# Nanobody variants against a putative pterin-4-alpha-carbinolamine dehydratase

The target is a putative pterin-4-alpha-carbinolamine dehydratase from Micromonosporaceae.

Target sequence: MRALFTSRTKHDYLSDALTLLHGWTRDGEQIRRTLVMDDTQHAALTERVKVVADALRLRPDISRRDTETRIRVGHGDGEPLTEGEVLLAARIEDAYRAVTAD

Starting nanobody, numbered sequentially along its chain: QWQLVESGGGLVQAGGSLRLSCTASGFTIDDYAMGWYRQTAGNEREWVAWILSESLKVYADSVKGRFTISRDNAKNTVYLQMNSLKPEDTAVYYCVADSFGPRGGFSNQYWGQGTPVTVSS

In silico complex, binder last:
């Protein structure tokens, strides 16, 4: 059995998911995350994020400044956040936990 | 061929527990959000839970604190632990997988055949 996901149901859980993404900040139609980590952790996180993002066919912006890893998800062109972008952010949090648990 | 197969449903008394399982074949659940819906006869499917990641799970208000969604990617299986069951939880429970396709594209959404749960008074 295959059926399209209803828009009402998508809206409800997307809003809940965004509320639960602690540490992520909304910046227009993008969400961003700033993490303090060393160079080894940054490299490991970047590798894990690339794998997840490729699977979702998304291209997050990951950059490094001093001790900060900065991640942005979403378009800067005013398009609304999608469910896939929220899923990516959730998977980035899993990757962050895996990298910092070592 | 791609399938989701639910199991674990049955008859249980109010206050009891059941654990539903949903195993995928033909694809891996790793890249999907996995979820559960339920439906009573003549009504629209009602969202129950989604697991977006190991650290991010969302629940309908009616089941918060009683139901827990989890996944085991090695077994290609998602679970719904249902505790403190009430007669209003009686429904057919459906597993769903959704990749939330590329920006501006269609998502792939797959549904299981459903597993019935009956909670008696």
């Amino acid at each position: 059995m295959r059926a399209l996901f209803t828009s009402r149901t998508k809206h409800d859980y997307l809003s809940d998911a965004l509320t639960l993404l602690h540490g992520w900040t909304r910046d227009g139609e993008q969400i961003r995350r700033t993490l303090v980590m060393d160079d080894t952790q940054h490299a490991a996180l970047t590798e894990r994020v690339k794998v997840v993002a490729d699977a979702l066919r998304l291209r997050p912006d990951i950059s490094r400044r001093d001790t900060e890893t900065r991640i942005r998800v979403g378009h800067g062109d005013g398009e609304p956040l999608t469910e896939g972008e929220v899923l990516l952010a959730a998977r980035i949090e899993d990757a962050y936990r895996a990298v910092t648990a070592d | 061929q791609w399938q989701l197969v639910e199991s674990g449903g049955g008859l249980v008394q109010a206050g009891g527990s059941l654990r539903l399982s949903c195993t995928a074949s033909g694809f891996t659940i790793d890249d999907y959000a996995m979820g559960w819906y339920r439906q009573t006869a003549g009504n629209e499917r009602e969202w129950v839970a989604w697991i977006l990641s190991e650290s991010l799970k969302v629940y309908a208000d009616s089941v918060k604190g009683r139901f827990t969604i989890s996944r085991d990617n090695a077994k290609n299986t998602v679970y719904l632990q249902m505790n403190s069951l009430k007669p209003e939880d009686t429904a057919v429970y459906y597993c769903v997988a959704d990749s939330f396709g590329p920006r501006g594209g269609f998502s792939n959404q797959y549904w299981g055949q459903g597993t019935p749960v009956t909670v008696s008074s």

Every structure here, and every verdict on whether binding rises, falls or holds, is computed rather than measured.

## CDR2 and the neighbouring loops

Q: Binder Lys57, in CDR2, only grazes target Leu20. What does Lys57Pro do?

A: It is predicted to diminish binding, so the starting nanobody remains the parent sequence. The variant cannot be placed reliably on the target, perhaps because proline distorts the backbone between two contacting residues, binder Leu56 and Val58.

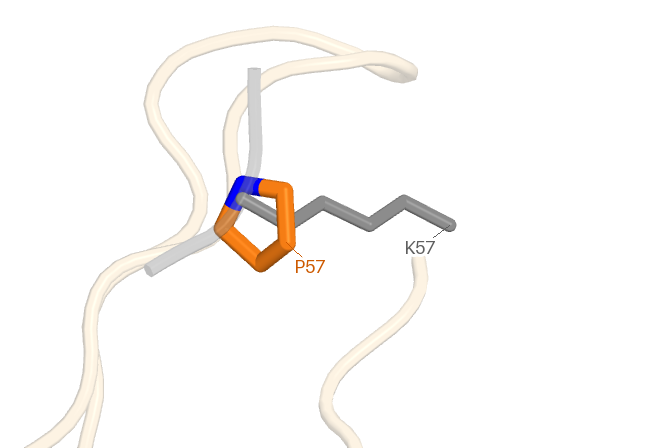
Lys57Pro, with the old side chain gray and the new one orange; target residues, blue in these close-ups, are too distant to appear here. Only one of the repeated predictions is pictured each time, with dashes for its possible hydrogen bonds; only those that persist from model to model count as bonds in the text.

Q: In CDR1, binder Asp30 and Tyr32 each make a backbone hydrogen bond to target Arg91. How does Asp30Glu/Tyr32Phe fare?

A: The pair is predicted to be neutral and is not kept. Glu30 retains its bond, as a backbone contact readily allows, while Phe32 merely brushes Arg91.

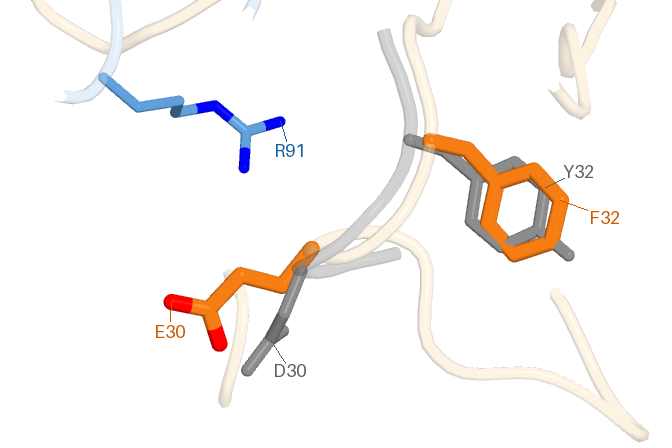
Asp30Glu/Tyr32Phe beside target Arg91.

Q: Binder Leu52, in CDR2, rests against target Tyr13 and Leu87, and its backbone bonds to Arg91. What follows from Leu52Val?

A: By the model, this variant is far less likely to bind, and no dependable complex emerges. Valine is shorter and branches nearer the backbone, so it may fit this hydrophobic patch poorly.

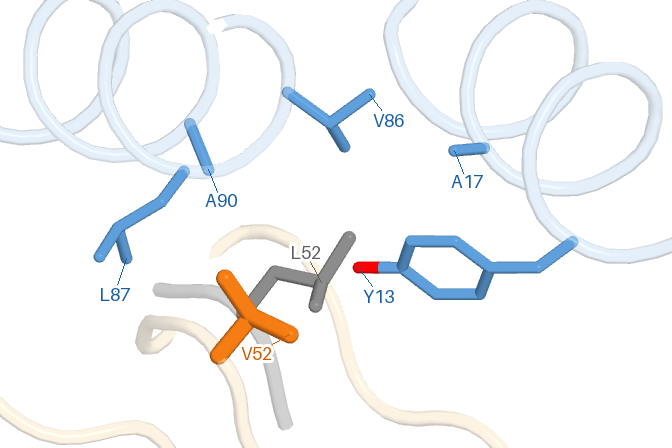
Leu52Val among target Tyr13, Ala17, Val86, Leu87 and Ala90.

Q: Binder Trp50 lies against target Tyr13, while binder Ser53 sits against Ala90 and Arg91, hydrogen bonding to the Ala90 backbone and to Asp94. What about Trp50Leu/Ser53Glu?

A: It is predicted to be severely damaging, leaving the binding geometry uncertain. Losing the broad aromatic ring could be responsible, as could bringing a negative charge beside target Asp94.

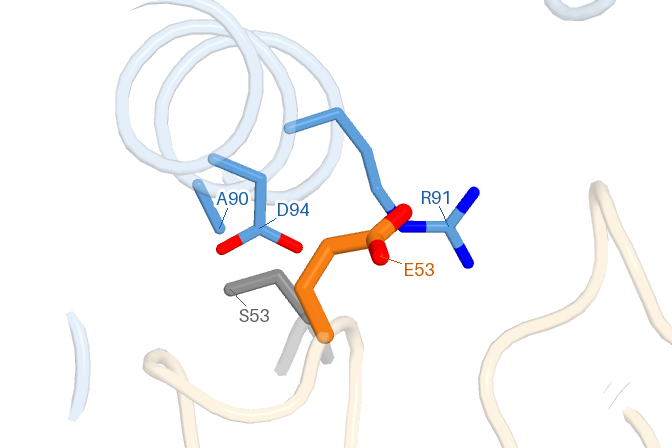
Ser53Glu laid onto the parent's pose, near target Ala90, Arg91 and Asp94.

Q: Binder Leu56 nestles among target Ala17, Leu20, Leu21 and Ala90, near where binder Ser53 bonds to Asp94. What happens with Ser53Lys/Leu56Phe?

A: Predicted binding falls sharply, with no trustworthy placement. Although lysine complements the charge of target Asp94, either new side chain may be too bulky.

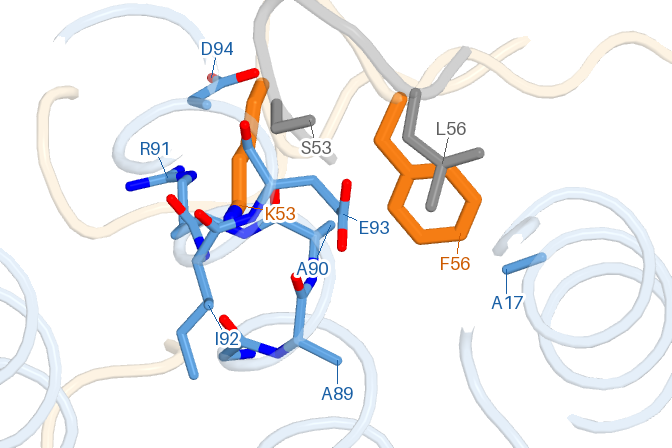
Ser53Lys/Leu56Phe overlaid on the parent's pose, with target residues including Ala17, Ala90, Arg91 and Asp94.

Q: Binder Leu52 meets target Tyr13 and Leu87, and binder Arg103, in CDR3, leans on target His75. How does Leu52Trp/Arg103Asn compare?

A: It is predicted to be strongly deleterious, and its contacts cannot be assigned. Tryptophan may overfill the space leucine occupies, or asparagine may fall short of His75.

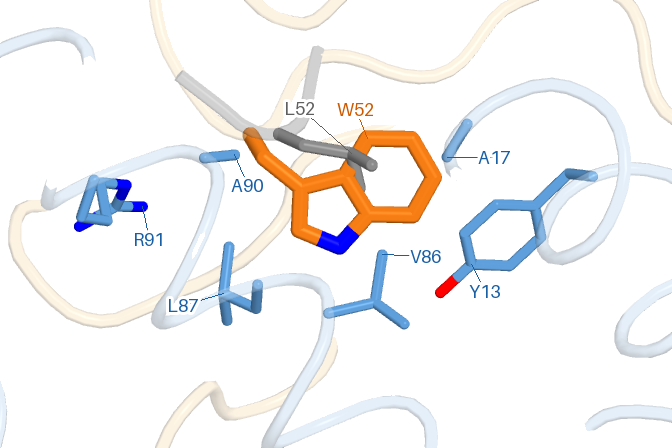
Leu52Trp laid onto the parent's pose, with target residues including Tyr13, Leu87 and Arg91.

Q: Binder Glu54, in CDR2, hydrogen bonds to target Asp94 through its backbone. What is the effect of Glu54Asn?

A: The model makes binding much less likely and finds no convincing arrangement. The contacts do not explain this, since asparagine offers the same backbone.

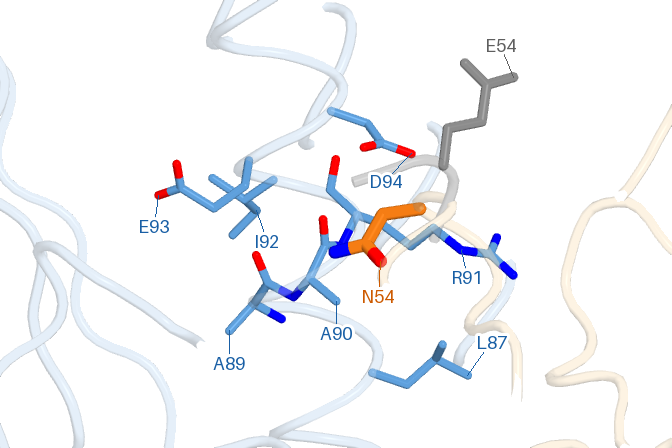
Glu54Asn overlaid on the parent's pose, near target Ala90, Arg91, Glu93 and Asp94.

Q: Binder Val58, in CDR2, contacts target Tyr13, Asp16 and Ala17, while Ser99 in CDR3 skims the target's Leu56 and Leu87. Where does Val58Asp/Ser99Ala lead?

A: It is predicted to diminish binding greatly, so the parent sequence is still the starting one. No reliable complex is obtained. Repulsion between the new aspartate and target Asp16 is plausible, though Ser99Ala may contribute.

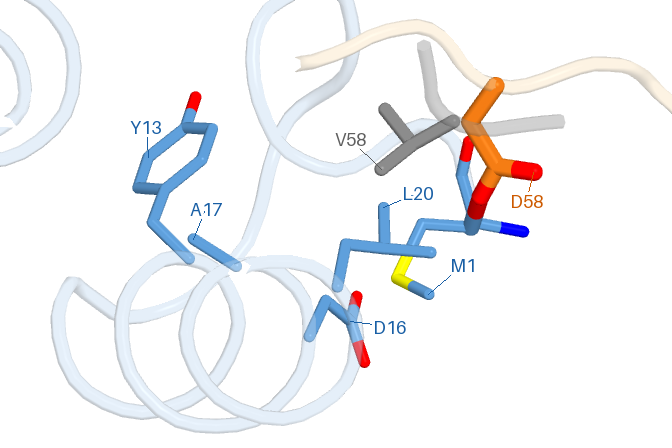
Val58Asp with target Met1, Tyr13, Asp16, Ala17 and Leu20.

## CDR1 and CDR3

Q: Binder Asp31, in CDR1, touches target Ala55, while Ser107 in CDR3 has no lasting contact. What comes of Asp31Asn/Ser107Tyr?

A: The variant is predicted to be highly advantageous and becomes the parent sequence. Asn31 still touches Ala55 and Tyr107 finds no steady partner, so the contacts neither explain the gain nor assign it to one substitution.

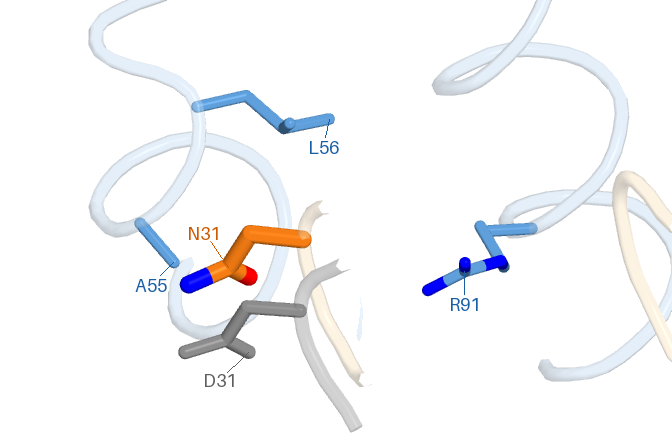
Asp31Asn beside target Ala55, Leu56 and Arg91.

Q: Binder Tyr32 engages target Arg91 through its backbone. What does Tyr32Ala do?

A: This substitution is predicted to be beneficial and joins the parent sequence. Ala32 keeps the bond, binder Asn31 trades simple contact with target Ala55 for a hydrogen bond to its backbone, and binder Leu52 reaches target Ala17. Removing the ring may let the loops settle more closely.

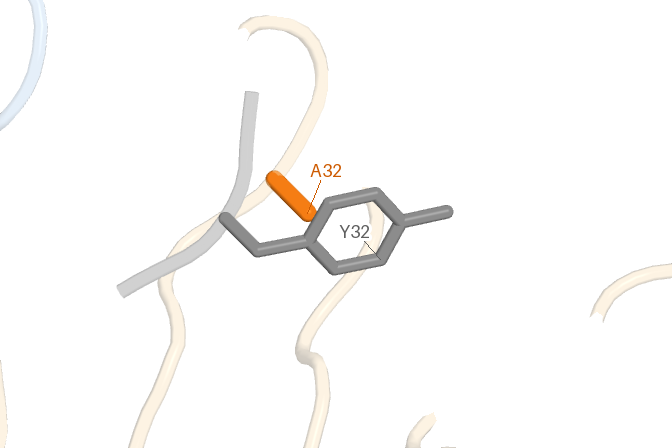
Tyr32Ala, with no target residue near enough to be drawn.

Q: In CDR3, binder Asp98 has only glancing contact with target Tyr13, as binder Gly105 has with Thr82 and Glu83. How does Asp98Arg/Gly105Ser fare?

A: It is predicted to boost binding, and both substitutions are carried forward. Arg98 forms a salt bridge with target Glu83, Ser105 grazes Thr82, and binder Val58 picks up contact with target Asp16. The new charge pairing is the likeliest reason, although no variant isolates it.

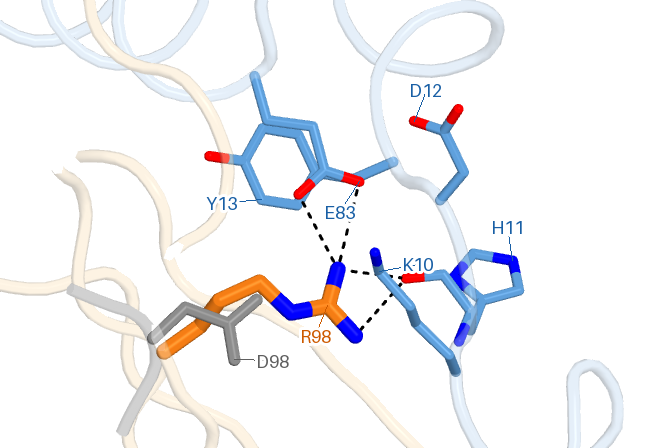
Asp98Arg with target Lys10, His11, Asp12, Tyr13 and Glu83.

Q: Binder Asn31 now bonds to the backbone of target Ala55, while Phe106 in CDR3 has no consistent partner. What about Asn31Asp/Phe106Asp?

A: The pair is predicted to be tolerated without gain, leaving the parent sequence unchanged. Asp31 loses the bond and only brushes target Ala55 and Leu56, Asp106 stays unengaged, and binder Ser105 settles against target Thr82. The Asn31 bond therefore seems dispensable, unless other changes compensate.

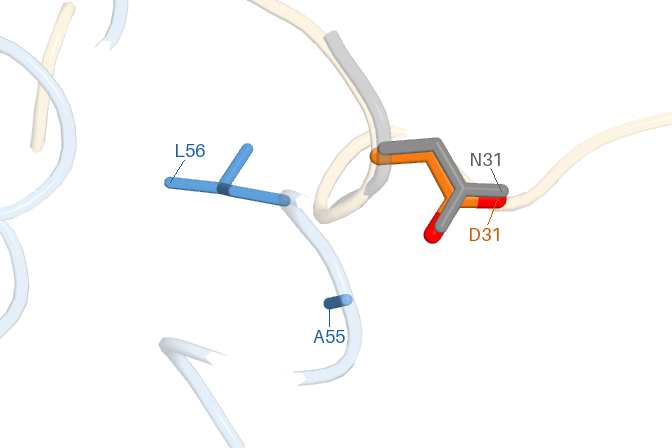
Asn31Asp near target Ala55 and Leu56.

## The loops facing the target's helices

Q: Binder Leu56 fits among target Ala17, Leu20, Leu21 and Ala90, and Phe100 in CDR3 covers target Glu83, Gly84 and Leu87. What follows from Leu56Pro/Phe100Gln?

A: The predicted effect is severely deleterious. The nanobody shifts, Pro56 loses Ala90, and Gln100 leaves its patch for the target's Leu56. Despite some new contacts, the backbone bonds from binder Ala32 and Leu52 to target Arg91 disappear. Reduced hydrophobic contact at either site, or proline's rigidity, could be the cause.

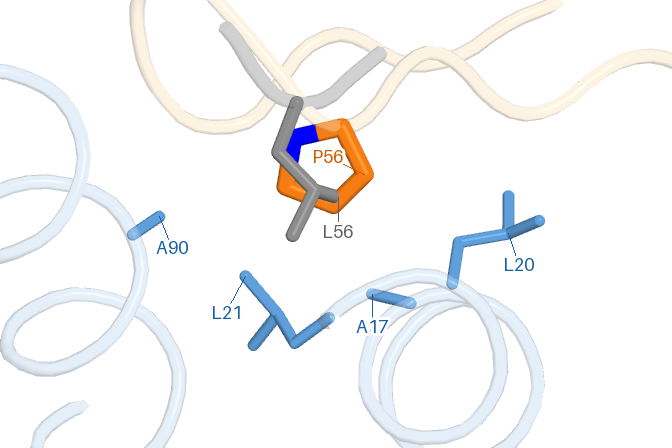
Leu56Pro among target Ala17, Leu20, Leu21 and Ala90.

Q: Binder Ala32 makes a backbone bond to target Arg91, and binder Ser53 bonds to Ala90 and Asp94. How does Ala32Thr/Ser53Tyr compare?

A: It is far less likely to bind, by the model. Tyr53 spreads across target Leu87, Ala90, Arg91 and Asp94, keeping the Asp94 hydrogen bond but losing the one to Ala90. The nanobody moves, and its residues 30 to 32 lose their bonds to the target. The large ring may lever CDR1 away, though Thr32 could share the blame.

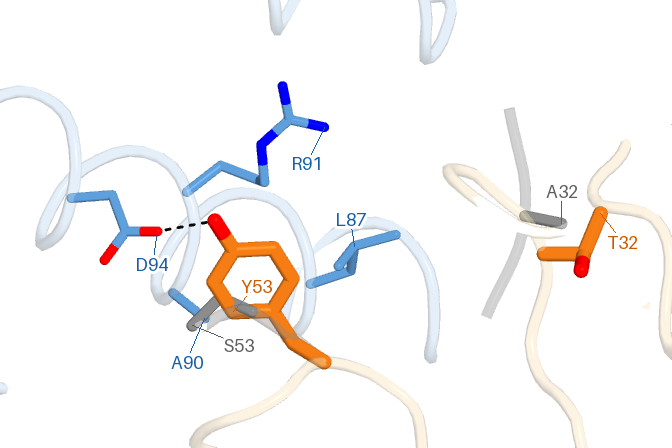
Ala32Thr/Ser53Tyr with target Leu87, Ala90, Arg91 and Asp94.

Q: Binder Glu54 still bonds through its backbone to target Asp94. What does Glu54Asn do in the present parent sequence?

A: Again it is predicted to be very damaging, with no credible placement. The contacts give no reason, but glutamate may help maintain the shape of CDR2.

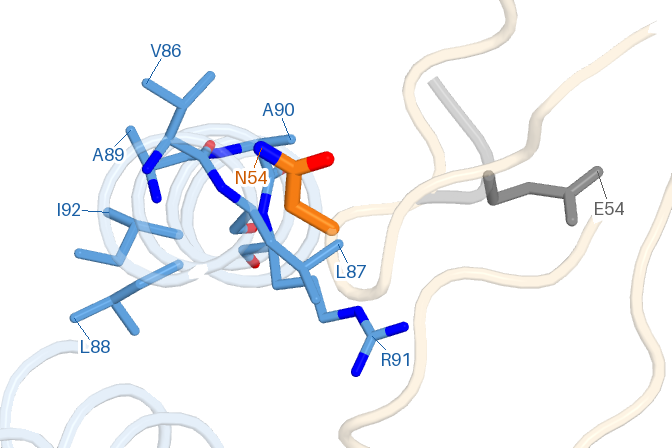
Glu54Asn laid onto the parent's pose, beside target Val86 through Ile92.

Q: Binder Asp30 and Leu52 both make backbone bonds to target Arg91, and Leu52 also presses against Tyr13 and Leu87. What happens with Asp30Glu/Leu52Val?

A: It is predicted to diminish binding steeply. Glu30 adds a salt bridge to Arg91 and Val52 keeps both hydrophobic partners, yet binder residues 31, 32 and 52 lose their hydrogen bonds to the target. Valine is the likelier culprit, since it is also unfavorable alone, whereas Asp30Glu appears in a neutral pair.

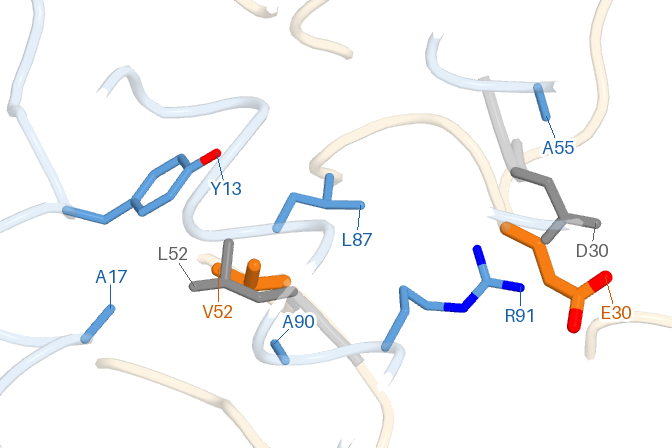
Asp30Glu/Leu52Val with target Tyr13, Ala17, Ala55, Leu87, Ala90 and Arg91.

## The whole interface

The best design carries Asp31Asn/Tyr32Ala/Asp98Arg/Gly105Ser/Ser107Tyr. Its interface is modelled with confidence, and it is predicted to be far more likely to bind than the starting nanobody.

Final sequence: QWQLVESGGGLVQAGGSLRLSCTASGFTIDNAAMGWYRQTAGNEREWVAWILSESLKVYADSVKGRFTISRDNAKNTVYLQMNSLKPEDTAVYYCVARSFGPRGSFYNQYWGQGTPVTVSS

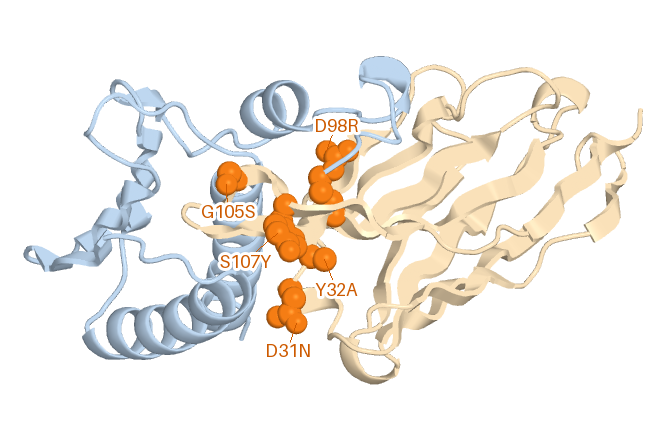
The final complex, with the target pale blue, the binder pale orange and side chains that differ from the start as orange spheres.

The predictions favor a CDR2 closely fitted to the target's helices. That means leucine at binder position 52 against target Tyr13 and Leu87, and leucine at 56 among target Ala17, Leu20, Leu21 and Ala90, flanked by the binder's aromatic Trp50 and uncharged Val58. Small, polar Ser53 and Ser55 join the Glu54 backbone in bonding to target Asp94.

In CDR1, they favor a small residue at 32, with backbone bonds to target Arg91. In CDR3, the preferred design sets positive Arg98 against target Glu83, aromatic Phe100 over Gly84 and Leu87, and Arg103 beside His75 and Asp77. Binder Asn31 and Tyr107 are favored as a pair, for reasons that remain unclear.

The predictions argue against valine at binder position 52, asparagine at 54 and proline at 57. Less directly, because the evidence comes from paired substitutions, they also discourage bulky or charged residues at 53, tryptophan at 52, phenylalanine or proline at 56, an acid at 58, and loss of the aromatic rings at 50 and 100.